User: The target is a NERD domain-containing protein from Mammaliicoccus.

Target sequence: MNHNNEAVYVNTLTSRLNEEAHDFEIMNKVKGYEAEQLVEDFLKQQHQIVFSRNLEFVSSNAVQIDFLIIHNSQLRILEVKHYYGDFEIYDNYIKGSYNKLYTSPFVQLYKAKNTLQSILQEMNLNLPINHYIVFSNPTFTFRNHIPNRSQVLLHSEFYKFPKLFRSQQIHP

Starting minibinder: SGSEFYFGDLSPKEAAILVTINAMAEKKRYGLSVKEFADVLREYESRVPGLRYDLEENEEKNSVRVYVYDPGEEEPSSIIDFQL

Predicted structure:
Amino acid sequence: MNHNNEAVYVNTLTSRLNEEAHDFEIMNKVKGYEAEQLVEDFLKQQHQIVFSRNLEFVSSNAVQIDFLIIHNSQLRILEVKHYYGDFEIYDNYIKGSYNKLYTSPFVQLYKAKNTLQSILQEMNLNLPINHYIVFSNPTFTFRNHIPNRSQVLLHSEFYKFPKLFRSQQIHP
Amino acid sequence: SGSEFYFGDLSPKEAAILVTINAMAEKKRYGLSVKEFADVLREYESRVPGLRYDLEENEEKNSVRVYVYDPGEEEPSSIIDFQL
């Protein structure tokens, strides 16, 4: 029994009958995996992009990229999160309903960008690298000012992603 | 490897860049030689419809040059150099 199955069973029943958040972390992990597949399915429908999924680099700290996209000679790193509800977003953590804390994905994004820049230098390439957190759940919102707001794509903003790249980045 | 590739309309240069970034990840993970790196690149080429490149390996300089072709062309349209 790899997880606390009794706690998951009880929390699942509780969450169906009332709105307590004790099992949200487990549900977010399961939904996060499914959300990555939905992002992949959406990206497969886009024209003029090339992407890879689950790119891993071994360094002093392991680095993993959910999606790496290239379009119009620009690289984009996507990290997908499937959190429910209203959050506060900070550099080191994010805080959800009932003051539940989650690890911030921004630290991983910066490490991924730095690693990728080093790889490009070894390839004698100089391409722009942008990085984004995709909050794929349509119910996700945030209630505080976020200094790195340009690195955040809400569910509705994500579905405009190819158009944003086209309108923003054509510099032949 | 665990990397997967997906294409819309193919840009051979961009596809080659993405594929070679993934090959560099393999090289760093496993410490690949020039020959092993080239073998990874040939495997990735075979998995990506429409992608075509030739490789020039240089064991002495520890380098690989990748010649990328547009579909149906006899001359390369792009060259990517790697110092491994």

Expert: All structures and outcomes here are computed predictions, unconfirmed by experiment.

User: The first mutant has D9->N and E14->D. Binder D9 grazes target H47 and Q48, while E14, in the first helix, rests against target I70 and H71 and hydrogen-bonds to the N72 and S73 backbone. Is predicted binding poorer?

Expert: No, it is far stronger, and this becomes the working design. D14 gives up H71 but keeps both backbone bonds and adds a hydrogen bond to target S73, while N9 remains peripheral. The shorter acid may fit this target loop better, though neither edit is tested alone.

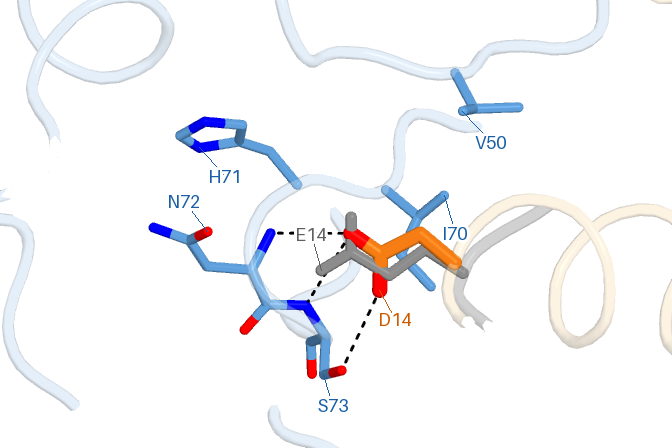
E14->D near target I70, H71, N72 and S73, with the old side chain gray, the new orange and the target blue. The close-ups each come from a single predicted structure, whose polar contacts are dashed; the text counts only contacts that most of the models share.

User: Binder S3 brushes target R53 to L55, and D14 holds that loop. Is the mutant with S3->E and D14->P a stronger predicted binder?

Expert: No, a far weaker one. P14 still meets target I70, but the loop hydrogen bonds vanish, as does binder E4's backbone bond to target R53. Proline's lack of a polar side chain is a likely cause, although E3 may contribute.

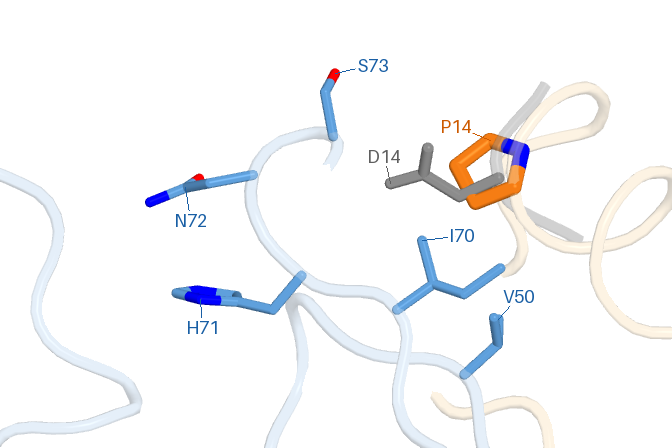
D14->P beside target I70, N72 and S73.

User: Binder A15 contacts target V50, and Q83 lies against target M123 and N124, sharing a backbone bond with M123. Would A15->V with Q83->F make modelled binding worse or better?

Expert: Much worse. V15 only skims target V50, and F83 only skims target E122. The binder shifts, losing first-strand contacts with target S52 and R53. Either larger side chain might disturb the fit.

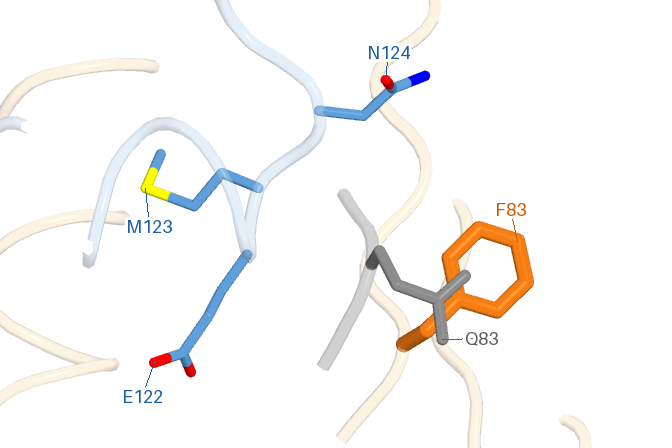
Q83->F beside target E122, M123 and N124.

User: Binder M24 touches target I119 and M123, and F82 touches target M123 and L125. Would a mutant with M24->H and F82->W be expected to bind less well?

Expert: Yes, less well. H24 trades target M123 for a hydrogen bond to E122, W82 loses target L125, and binder Q83 loses its hold on target M123. Added polarity or bulk may suit this hydrophobic patch poorly.

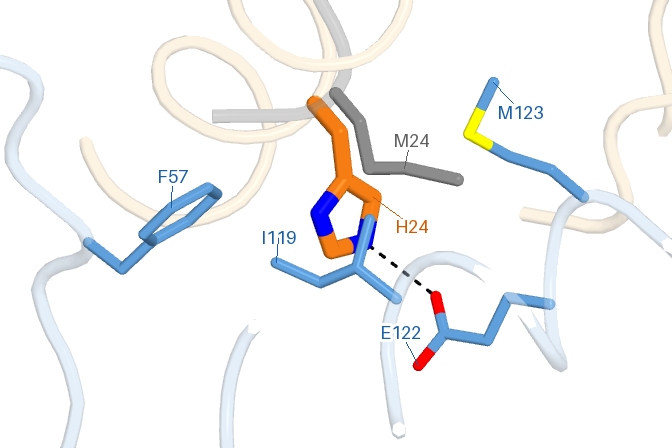
M24->H among target I119, E122 and M123.

User: Binder F5, on the first strand, leans on target S52, and F82, on the fourth, on target M123 and L125. So with F5->M and F82->V, does predicted binding go down?

Expert: No, it goes up, and both edits join the working design. Each new side chain makes only glancing contact, but binder S3 now meets target L55, and N9 gains a backbone bond to target H47. Shedding aromatic bulk may let the binder settle differently, though the credit cannot be divided.

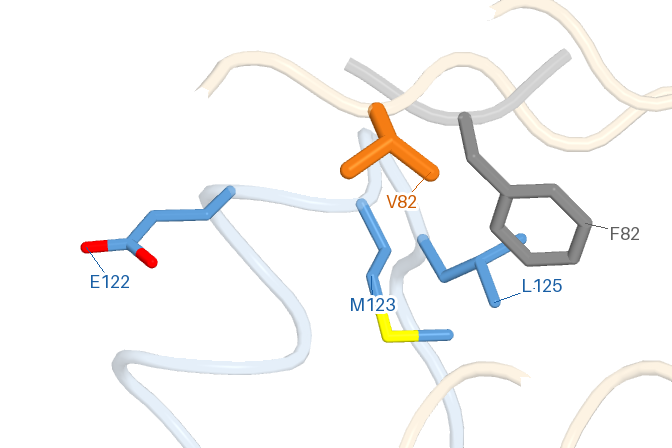
F82->V near target E122, M123 and L125.

User: Binder S1 hydrogen-bonds to target E56, and the helix's T20 contacts target M123. With S1->K and T20->M, would computed binding get stronger?

Expert: No, it would stay about the same. K1 loses the hydrogen bond, while M20 keeps the contact. A bond at a presumably mobile chain end may be worth little.

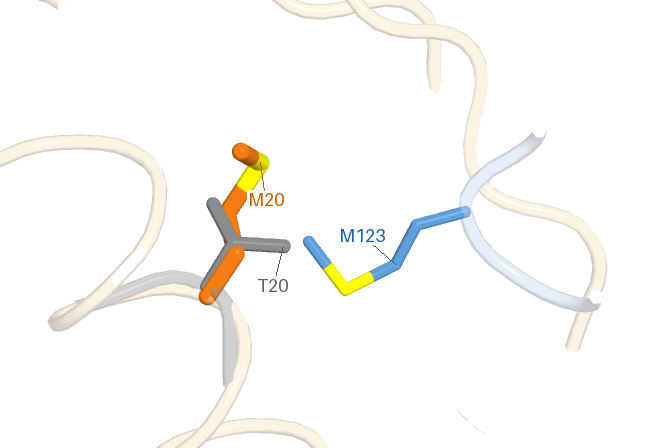
T20->M beside target M123.

User: Binder F7 lies on target V50, and I21 nestles among target L68, L116 and M123. Is it true that F7->D with I21->V is predicted to bind more poorly?

Expert: No, predicted binding is comparable. D7 has no lasting contact, and V21 exchanges target L68 for I119. Hydrogen bonds to target R53 and E40 also disappear. Valine preserves the helix's hydrophobic face, but the contacts don't explain why the losses cost so little.

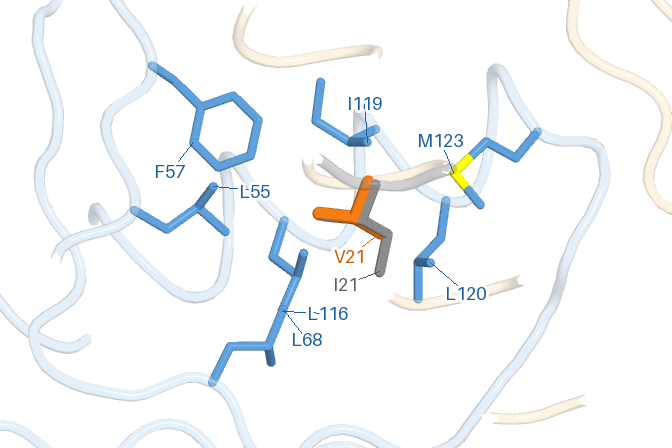
I21->V among target L68, L116, I119 and M123.

User: Binder N22 hydrogen-bonds to target S52, and I80 touches target M123. Do N22->Q and I80->S give a stronger modelled binder?

Expert: No, it is modelled to bind about as well. Both contacts fade, while binder E4 gains a hydrogen bond to target S52 and V82 meets target M123, which may compensate.

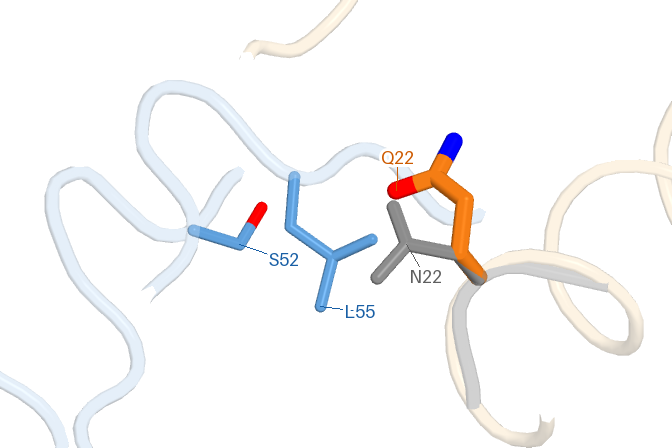
N22->Q near target S52 and L55, with the old binder overlaid on the new pose.

User: Binder T20 sits against target M123, while S63, on the third strand, has no consistent partner. Would T20->M with S63->T make predicted binding worse or better?

Expert: Neither. M20 retains the contact and T63 gains none, suggesting that extra length at position 20 offers little.

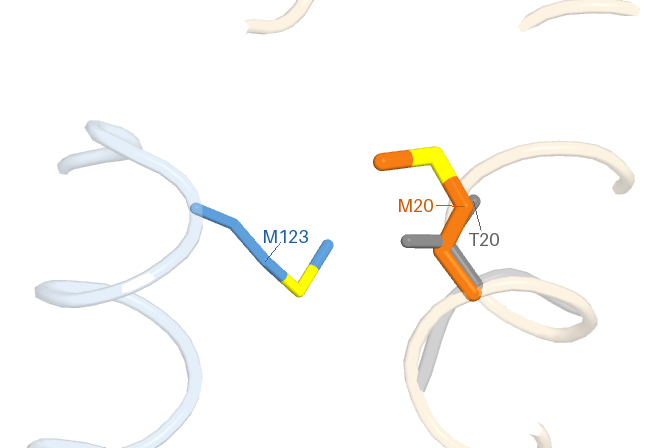
T20->M next to target M123.

User: Binder A15 now just grazes target V50, while R29 forms a salt bridge with target E56 and touches V58. Would A15->G with R29->K be expected to bind less well?

Expert: No, about as well. G15 remains marginal, and K29 keeps target V58 but loses the salt bridge. That charge pair may add little, as is common where water competes.

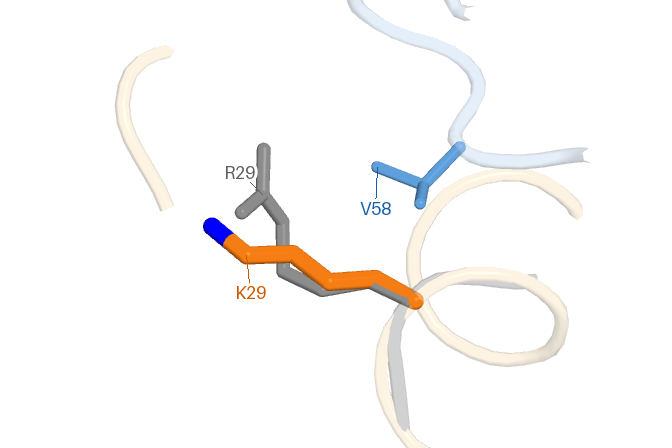
R29->K beside target V58, with the old binder overlaid on the new pose.

User: Binder Y6 lies against target E40, K44 and F51, hydrogen-bonding to E40 and the F51 backbone. Binder K13 brushes target S73. If I introduce Y6->F and K13->D, does computed binding drop?

Expert: No, it holds steady. F6 keeps everything but the bond to target E40, and D13 has no stable contact. The ring and backbone probably matter more than the hydroxyl.

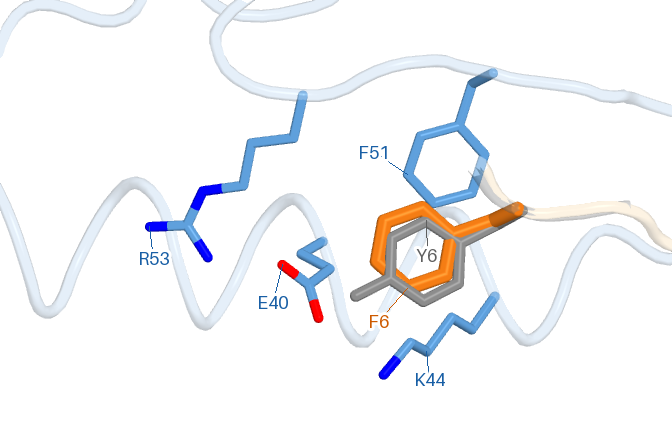
Y6->F among target E40, K44 and F51.

User: Binder loop residue L10 has no regular contact, and R29 engages target E56 and V58. With L10->Y and R29->K, would predicted binding strengthen?

Expert: No, it would stay much the same. Y10 reaches target V50, K29 again lacks the salt bridge, and binder N9's backbone bond moves from target H47 to Q48. The added contact appears to bring little.

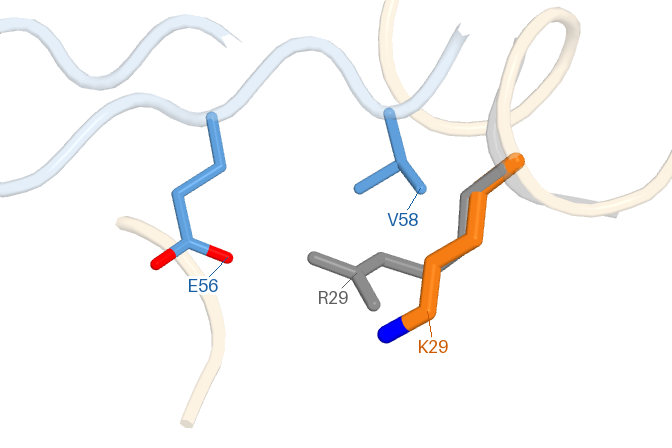
R29->K near target E56 and V58.

User: Binder T20 touches target M123, and D81 pairs backbones with target N124. Is the mutant with T20->M and D81->V a poorer binder in the predictions?

Expert: No, it is comparable. M20 keeps its contact, and V81 still hydrogen-bonds to target N124 through its own backbone, which may explain why the acid is dispensable.

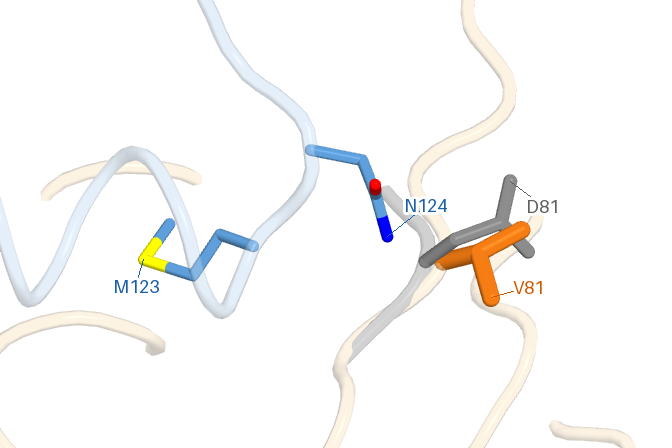
D81->V beside target M123 and N124.

User: Binder S3 rests on target L55, and T20 on target M123. Do S3->A and T20->I make a stronger predicted binder?

Expert: No, an about equal one. Both contacts persist, so neither seems to need a hydroxyl.

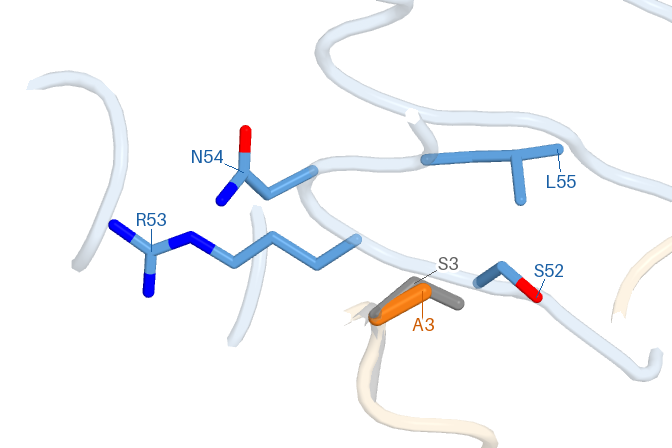
S3->A near target R53, N54 and L55.

User: Binder F7 covers target V50, and R29 meets target E56 and V58. Would F7->L with R29->K make modelled binding worse or better?

Expert: Neither. L7 and K29 keep the hydrophobic contacts, which perhaps suffices, although the salt bridge and backbone bonds to target H47 and I49 are lost.

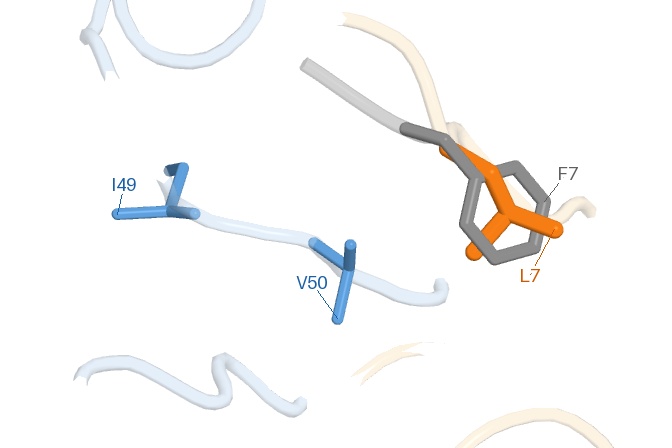
F7->L beside target I49 and V50.

User: Which design comes out best overall?

Expert: The working design with F5->M, D9->N, E14->D and F82->V, predicted to bind far better than the start: SGSEMYFGNLSPKDAAILVTINAMAEKKRYGLSVKEFADVLREYESRVPGLRYDLEENEEKNSVRVYVYDPGEEEPSSIIDVQL

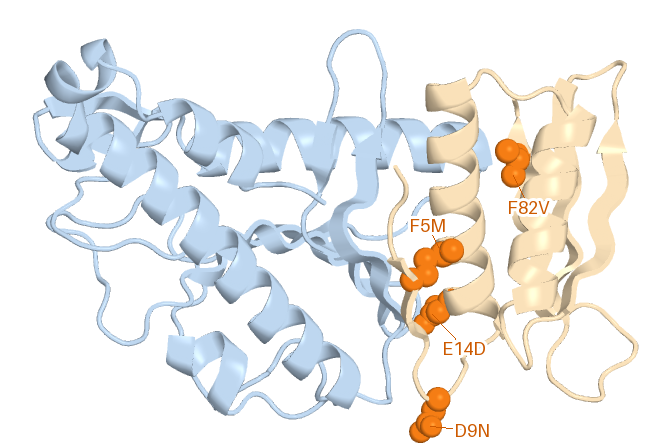
The final complex, with the target pale blue, the binder pale orange and side chains differing from the start as orange spheres.

User: What does this target want from a binder?

Expert: The predictions favor a short hydrogen-bond acceptor, aspartate, at binder position 14, facing target N72 and S73. A hydrophobic helix face, binder I17, L18, I21 and M24, covers target L68, I70, L116, I119 and M123. Binder positions 4, 6, 8 and 9 pair backbones with the target stretch from H47 to R53, with an aromatic ring at 6, while 81 and 83 pair with target N124 and E122.

The predictions also favor less bulk at binder 5 and 82, taken together, and tolerate the substitutions tried at 7, 20 and 29. They argue against proline at 14, V15 with F83, and H24 with W82, although paired edits leave individual blame uncertain.